# Mutating a minibinder against a bacterial ester cyclase

The target was a bacterial ester cyclase, possibly a single domain of it.

Target sequence: MLTEQNKALVLQFYKAFDDRQIDRALDLLAPNFIAHMAGMPKALDGEEFKQFGMAFYLAFSQGQHNFDEVIVSGDRVVTCGTFTATHLGEFQGLPPTGKQISLSIMHIDRIEDGKIVEHWGQGDALGLMQQLGVIFLPGPKLLPHILKGVASKLFKKSD

Starting binder sequence: MDFEKLTPRQQVAYIAAQINLEGVRKLVDKLPDSGSEEILRVKEFARRMAESYVANFEAVLRSD

Structure prediction before any mutation:
């Protein structure tokens, strides 16, 4: 049935990533594939999504999607569960910590003509950094505002 | 909540929590338009995700 075919397709996609068979996962994407990732203002195309996935899986060894819910409705498959891995590679400038992570995840994948055409994904960047034992620091854009606040507190009384 | 009264560390955690909450809200908006028990379970999963984001932020507030 089409419902079972779409479900199998999406599960095959995540399993291919978990097995580090990135090219097999990408073969399941349509040429016009786009991904909406939480915290990113711009959708990713297939090549950008490939680069994101490769970088992530290099940093997080033995990554595994463990789904509690897999639901098919029309042309969409919804997956909910937990992603587990071990932080054994560099991630966004952070040296490997060796820590095991467990993140709540949720995805929606839209299928057209036997290919994944659109992906919505939700992870937990703050929860990830907390599990890695990282003090969450502002990026360069926010740092001047934070430094002003600290300096003001140290040298001036509040009105 | 008064953002200007948070410490720098708390300000970063607040922004991250808002990004996470908006992300899960947008994802719930994309769920199939169905009142099925399956979709209701997924919505409950999303609520638990949002609750964890708030709890993580509250943990930062408590770690002074």
């Amino acid at each position: 049935m089409l419902t079972e075919q779409n479900k199998a397709l999406v599960l095959q996609f995540y399993k291919a990533f978990d097995d580090r068979q990135i090219d097999r996962a990408l073969d399941l994407l349509a040429p016009n594939f786009i991904a909406h990732m939480a915290g990113m203002p711009k959708a990713l195309d297939g090549e950008e999504f490939k680069q994101f996935g490769m970088a992530f899986y290099l940093a997080f060894s033995q990554g595994q999607h463990n789904f509690d819910e897999v639901i098919v409705s029309g042309d969409r498959v919804v997956t909910c569960g937990t992603f587990t891995a071990t932080h054994l590679g560099e991630f966004q400038g952070l040296p490997p910590t060796g820590k095991q992570i467990s993140l709540s995840i949720m995805h929606i994948d839209r299928i057209e003509d036997g290919k994944i055409v659109e992906h919505w994904g939700q992870g937990d960047a703050l929860g990830l950094m907390q599990q890695l034992g990282v003090i969450f620091l502002p990026g360069p854009k926010l740092l001047p505002h934070i430094l002003k606040g600290v300096a003001s507190k140290l040298f001036k009384k509040s009105d | 909540m008064d953002f200007e009264k948070l410490t720098p560390r708390q300000q970063v955690a607040y922004i991250a929590a808002q990004i996470n909450l908006e992300g899960v809200r947008k994802l719930v908006d994309k769920l199939p338009d169905s009142g099925s028990e399956e979709i209701l379970r997924v919505k409950e999963f999303a609520r638990r995700m949002a609750e964890s984001y708030v709890a993580n932020f509250e943990a930062v507030l408590r770690s002074d």

All structures and effects on binding described here were computed, not measured, and may be mistaken.

Trial 1. The mutation E38I, in the binder's second helix, underperformed the starting design in silico by a wide margin. E38 had rested against the target's I71, so a hydrophobic replacement might seem a natural match. Yet the variant could not be placed on the target with confidence, leaving no contacts to explain the loss. The starting design remained the incumbent.

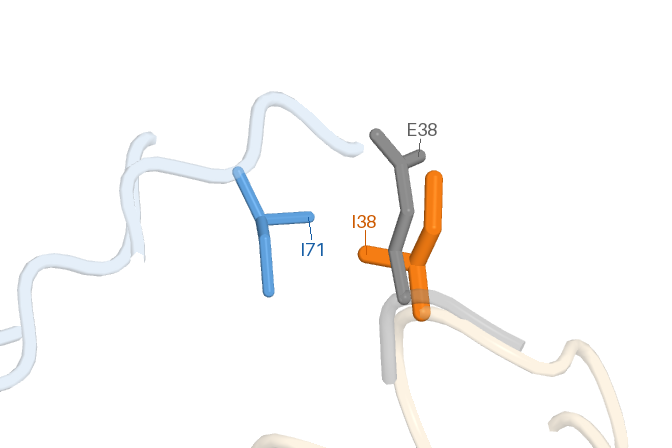
E38I beside the target's I71, with the old side chain in gray, the new one in orange and target residues in blue. These views use one predicted model apiece and draw its polar contacts as dashes; a bond that most other predictions lack is treated as absent in the text.

Trial 2. E38A, at the same position, was inferior by the score. Alanine still touched the target's I71, but the binder shifted in its site. Touching I71 was evidently not enough, and the glutamate's charge or flexible length may have helped to position the helix.

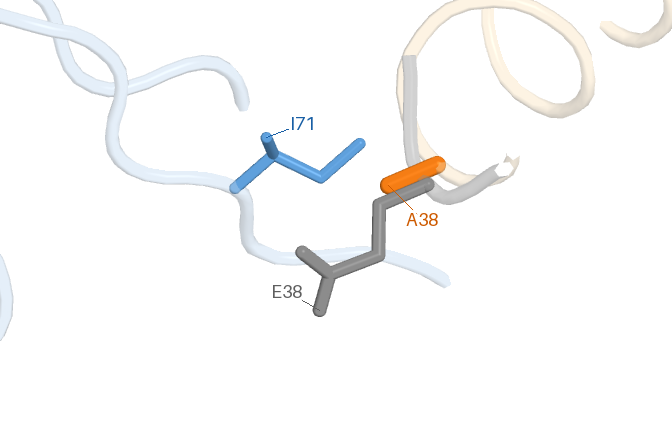
E38A and the target's I71.

Trial 3. N20D in the first helix and F45H in the second together far outperformed the incumbent in silico, and both were carried forward. N20 had hydrogen-bonded to the target's D124. D20 lost that bond and put a like charge near D124, but kept the backbone bond to Q122, nestled against D124 and A125, and bonded to the backbone of A125 and L126. These residues begin a target helix, where exposed backbone NH groups suit a carboxylate. H45 preserved the phenylalanine's contacts with target C80 and G81 while adding a hydrogen bond to the I105 backbone. Nearby, binder V12, A13 and V24 gained contacts with target I135, L126 and Q122, respectively. The two mutations' shares of the gain could not be separated.

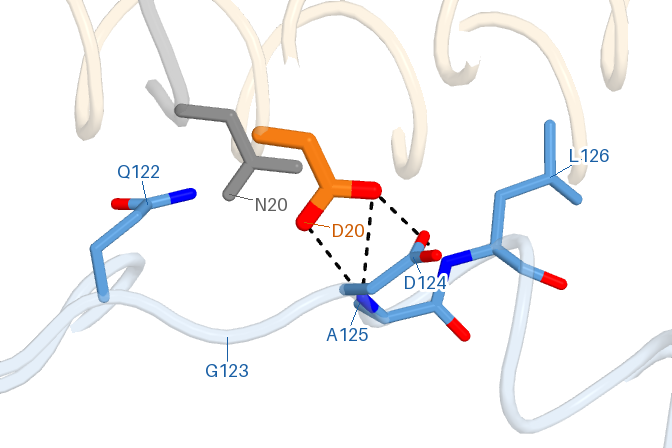
N20D with target residues Q122 through L126.

Trial 4. With Y53D, in the second helix, the design underperformed in silico. The tyrosine had lain against the target's D124 and hydrogen-bonded to Q122 and the G123 backbone. The shorter aspartate did none of this and brought another negative charge close to D124. Unlike D20, it had no backbone bonds to offset the likely repulsion. Binder A13 and V24 also lost their recently gained contacts.

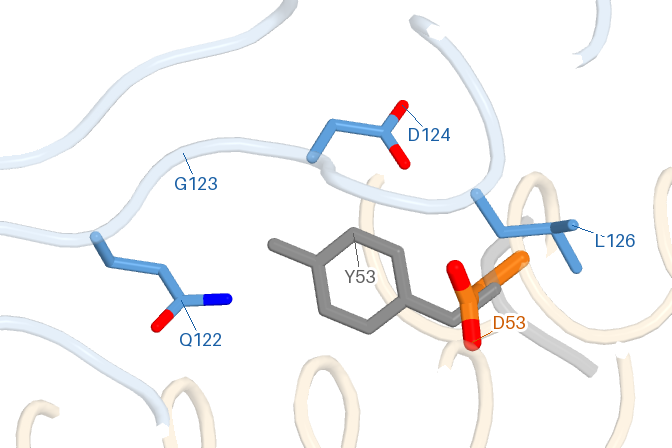
Y53D with the target's Q122, G123, D124 and L126.

Trial 5. Pairing L27D in the first helix with F57L in the second gave a design far inferior by the score, with no reliable placement on the target. L27 had sat on the target's M106, I108 and W120, whereas F57 only grazed L126. Burying a charge against that hydrophobic patch is the likelier cause, though neither mutation was tested alone.

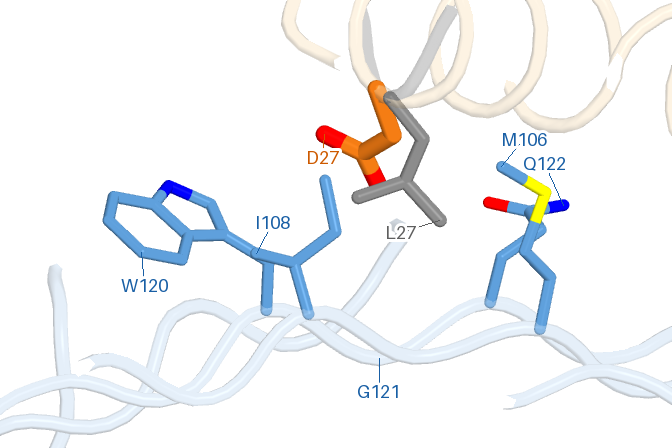
L27D, with the variant overlaid on the earlier design's pose, near the target's M106, I108 and W120.

Trial 6. V12F, in the first helix, performed about as well as the incumbent in silico and was not kept. Valine had contacted the target's I135 and L137, while phenylalanine contacted I135 and M129. Binder D20 also picked up a hydrogen bond to target Q122. The ring seems to have traded one hydrophobic partner for another without net benefit.

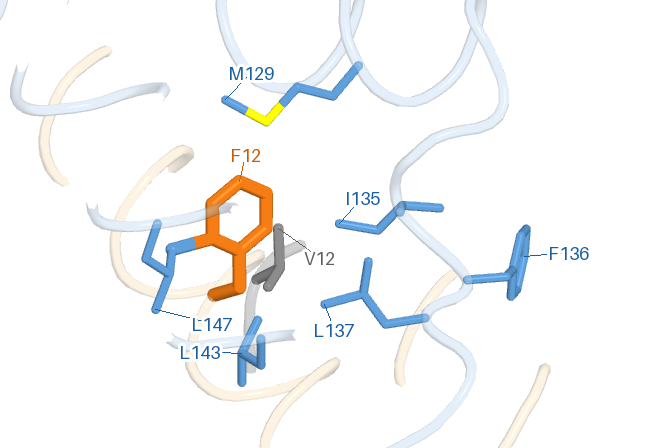
V12F among target residues including M129, I135 and L137.

Trial 7. The second-helix mutations E38F and H45L underperformed heavily in silico. F38 spread from the target's I71 onto V72, S73 and V78. L45 touched E69, C80 and M106, but left G81 and could not form the histidine's hydrogen bond to I105. Binder L31 also lost its hold on target V78 and M106. The broader contact at position 38 apparently did not compensate, although either mutation could have caused the decline.

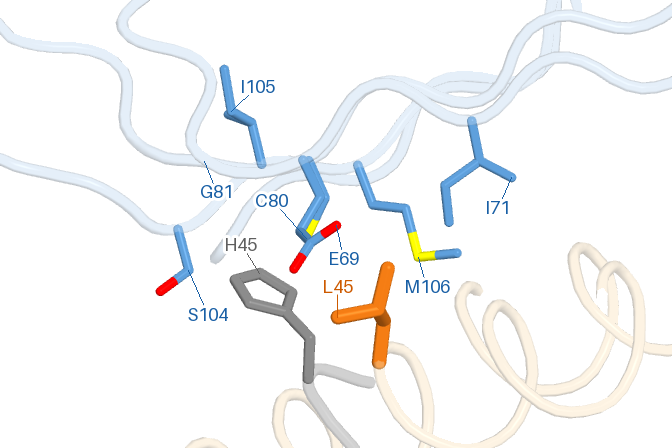
H45L with target residues including E69, C80, G81, I105 and M106.

Trial 8. L31F, in the loop between the binder's helices, proved inferior by the score. Phenylalanine kept the leucine's contacts with the target's V78 and M106 and added I108, while binder V42 lost touch with target E69. The contacts do not clearly explain the result, but a rigid ring may fit this spot less comfortably than leucine.

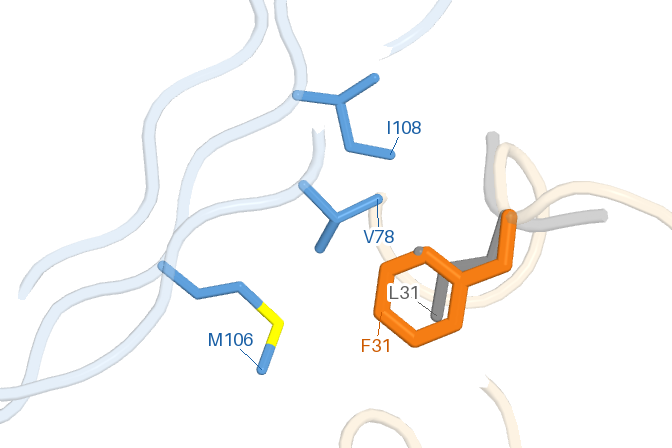
L31F against the target's V78, M106 and I108.

Trial 9. L27Y fell far below the incumbent by the score. Tyrosine stayed on the target's M106 and I108, reached H107 and hydrogen-bonded to the T79 backbone, but gave up W120. Binder E22 gained a salt bridge to target K153, while binder I15, V24 and L31 lost their links to I146, Q122 and M106, respectively. Such scattered changes suggest that the larger side chain disturbed the binder's seating. With trial 5, this pointed to a preference for a medium-sized, nonpolar residue here.

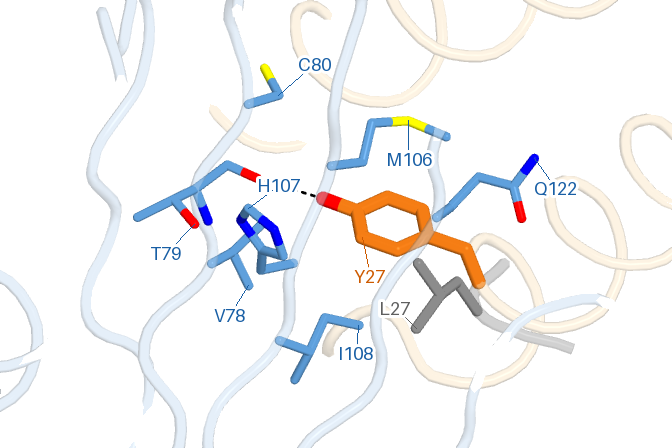
L27Y with target residues including T79, M106, H107 and I108.

Trial 10. R9A in the first helix, combined with L31W in the loop, underperformed in silico. Arginine had leaned on the target's I135, which alanine scarcely reached. Tryptophan kept V78 and added S73, R76 and I108, but left M106. Binder P32, I39 and R41 lost packing against target S73, I71 and E69, respectively. Crowding by the large ring would agree with trial 8, though R9A may have contributed.

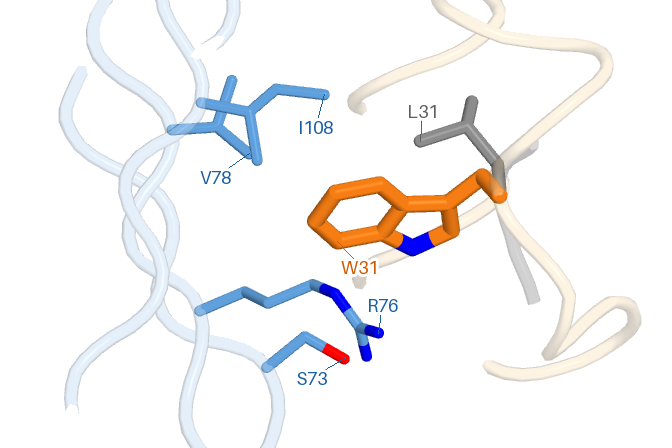
L31W, with the old binder overlaid on the new pose, beside the target's S73, R76, V78 and I108.

Trial 11. Q18G and I19V, neighbors in the first helix, left the design level with the incumbent by the score and were not adopted. Q18 had only brushed the target's A151 and L154, and glycine made no lasting contact. I19 had packed against target G39 and I146, whereas valine just skimmed A38 and G39. These contacts appear to have mattered little, unless the two effects canceled.

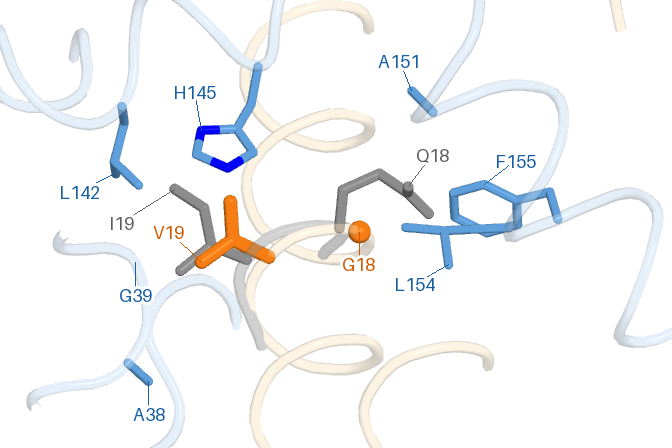
Q18G and I19V with target residues including A38, G39, A151 and L154.

Trial 12. D20V underperformed drastically in silico, and no dependable pose emerged. A valine side chain cannot accept the hydrogen bonds that aspartate received from the backbone of the target's A125 and L126. This single mutation suggested that a polar group at position 20 mattered greatly, despite the nearby charge of target D124.

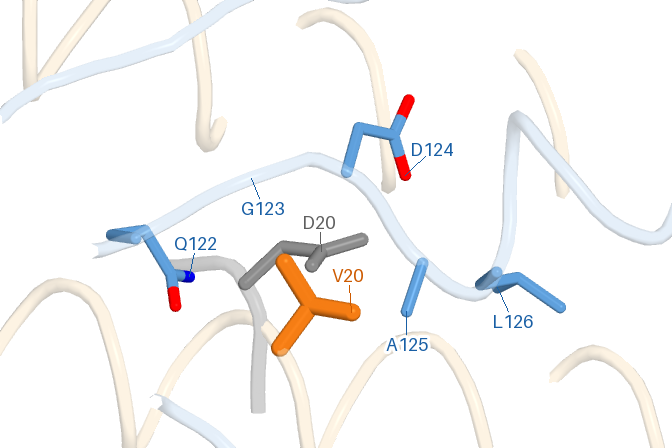
D20V with target residues Q122 through L126.

Trial 13. D20F together with H45T was far inferior by the score, and the binder's position was uncertain. Phenylalanine offers no comparable hydrogen bonding to the target's A125 and L126, and threonine may be too short to replace histidine at C80, G81 and I105. Given trial 12, losing D20 could have sufficed, so little could be concluded about threonine.

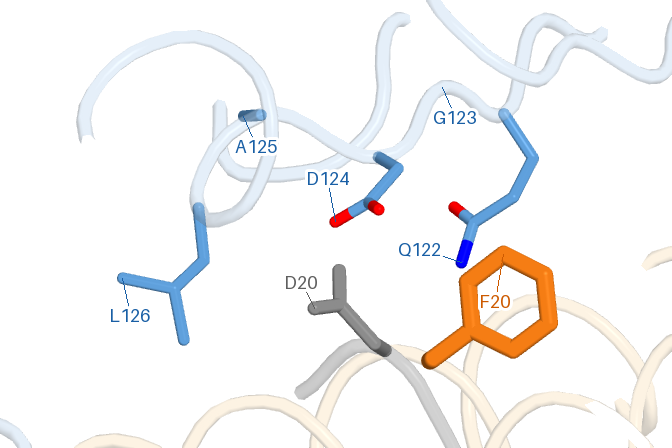
D20F with target residues Q122 through L126.

Trial 14. A16I, in the first helix, outperformed the incumbent in silico. Alanine had touched only the target's L126, while isoleucine also reached A125 and M129. The larger side chain probably filled spare room against this nonpolar helix surface, one turn from binder D20, with no other contacts lost. This design, carrying A16I, N20D and F45H, became the incumbent.

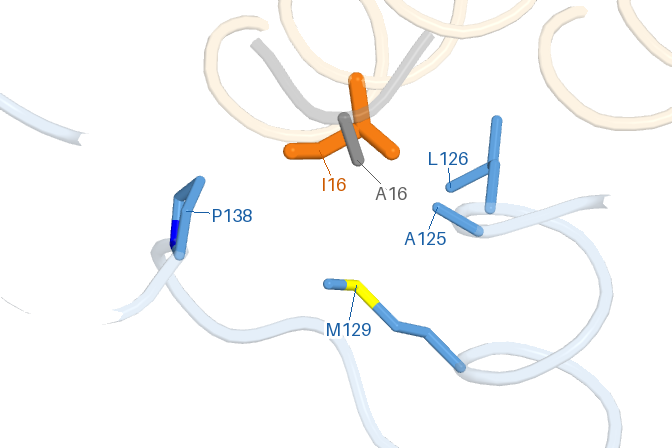
A16I with target residues including A125, L126 and M129.

Trial 15. V24I, also in the first helix, made no real difference by the score and was dropped. Both residues packed against the target's Q122 and made a backbone hydrogen bond to it, so the extra carbon found no new partner. Target M106 gained a contact with binder A46 and lost one with binder L31.

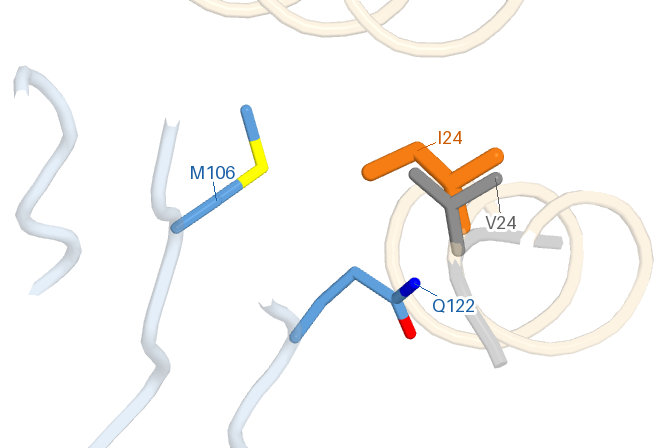
V24I beside the target's M106 and Q122.

Trial 16. A design with A13V in the first helix and R41N in the second was inferior by the score. Valine added the target's I135 to alanine's contact with L126. Asparagine still touched target E69, but replaced arginine's salt bridge with a hydrogen bond. Losing the charge pair is a plausible cause. However, A13V was not tested separately, and other contacts changed too, including the loss of binder K30's backbone bond to target R76.

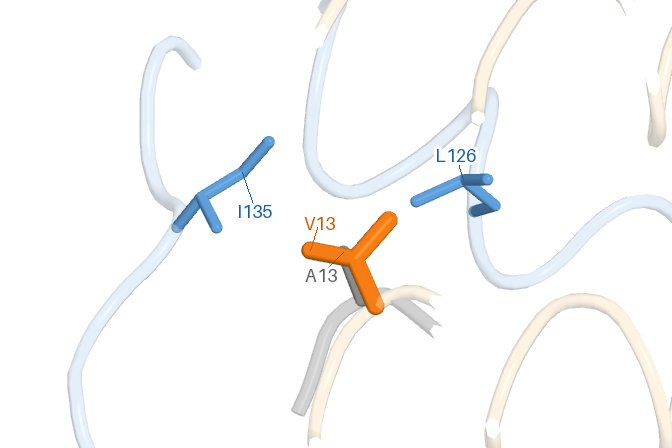
A13V with the target's L126 and I135.

Trial 17. G35D, in the binder's connecting loop, roughly matched the incumbent in silico and was not retained. Neither glycine nor aspartate had a persistent contact with the target, which probably explains why the added charge was tolerated.

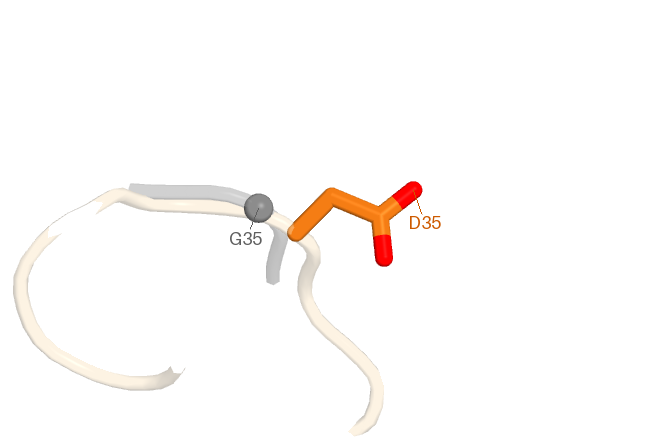
G35D, with no target residue close enough to be drawn.

Trial 18. E38Y and V42L, a turn apart in the second helix, underperformed in silico. Tyrosine touched only the target's I71, as glutamate had. Leucine kept I71, V78 and M106 but lost E69. Binder R41 also stopped packing against E69, and binder H45 lost its contact with G81 and its bond to the I105 backbone. The added bulk of either mutation may have nudged the helix away from these partners.

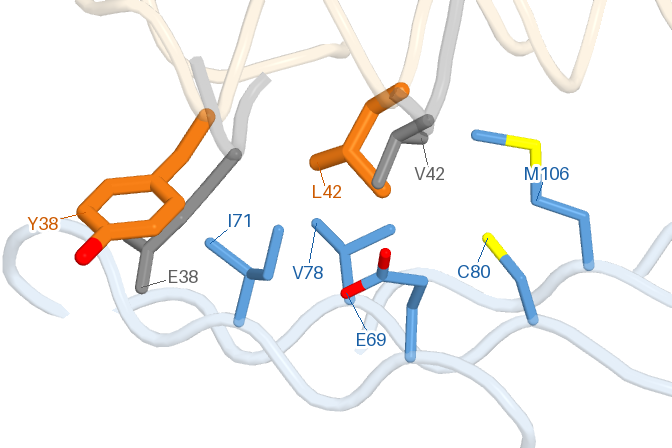
E38Y and V42L with the target's E69, I71, V78, C80 and M106.

Trial 19. D20E with H45Y came out inferior by the score. Glutamate reproduced the aspartate's contacts, including the bonds to the backbone of the target's A125 and L126. Tyrosine stayed on target C80 and G81, but exchanged the incumbent histidine's hydrogen bonds to S104 and the I105 backbone for one to the G81 backbone. That exchange is the more visible explanation, though the longer glutamate may also have carried a cost.

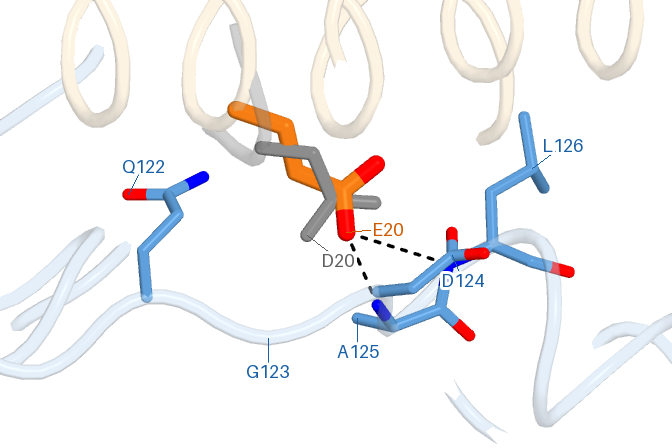
D20E with target residues Q122 through L126.

The best design overall was the one from trial 14, with A16I, N20D and F45H. It far outperformed the starting design in silico, and its interface was predicted with confidence.

Final binder sequence: MDFEKLTPRQQVAYIIAQIDLEGVRKLVDKLPDSGSEEILRVKEHARRMAESYVANFEAVLRSD

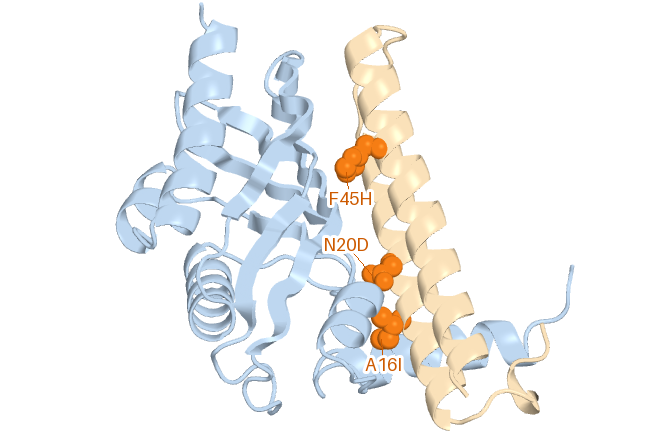
The final complex, with the target in pale blue, the binder in pale orange and side chains that differ from the start as orange spheres.

Against this target, the predictions favor polar anchors flanked by closely fitted hydrophobic side chains. In the binder's first helix, they favor aspartate at 20 to meet the backbone of target A125 and L126, and isoleucine at 16 to cover A125, L126 and M129. Leucines at 27 and 31 suit the target's hydrophobic strand surface formed by V78, M106, I108 and W120.

In the second helix, they favor histidine at 45, which both packed and hydrogen-bonded near target C80, S104 and I105, and tyrosine at 53 beside Q122 and G123. Glutamate at 38 is worth keeping, since every design that replaced it underperformed, although its contacts did not show why. Arginine at 41 opposite target E69 and valine at 42 are also favored, on the weaker evidence of paired mutations.

The predictions argue against nonpolar residues at binder position 20, a negative charge or a large ring at 27, aromatics at 31 and aspartate at 53. Positions 12, 18, 19, 24 and 35 tolerated the mutations tried but gained nothing from them. Extra bulk improved predicted binding only at 16, where it extended the packing without displacing other contacts.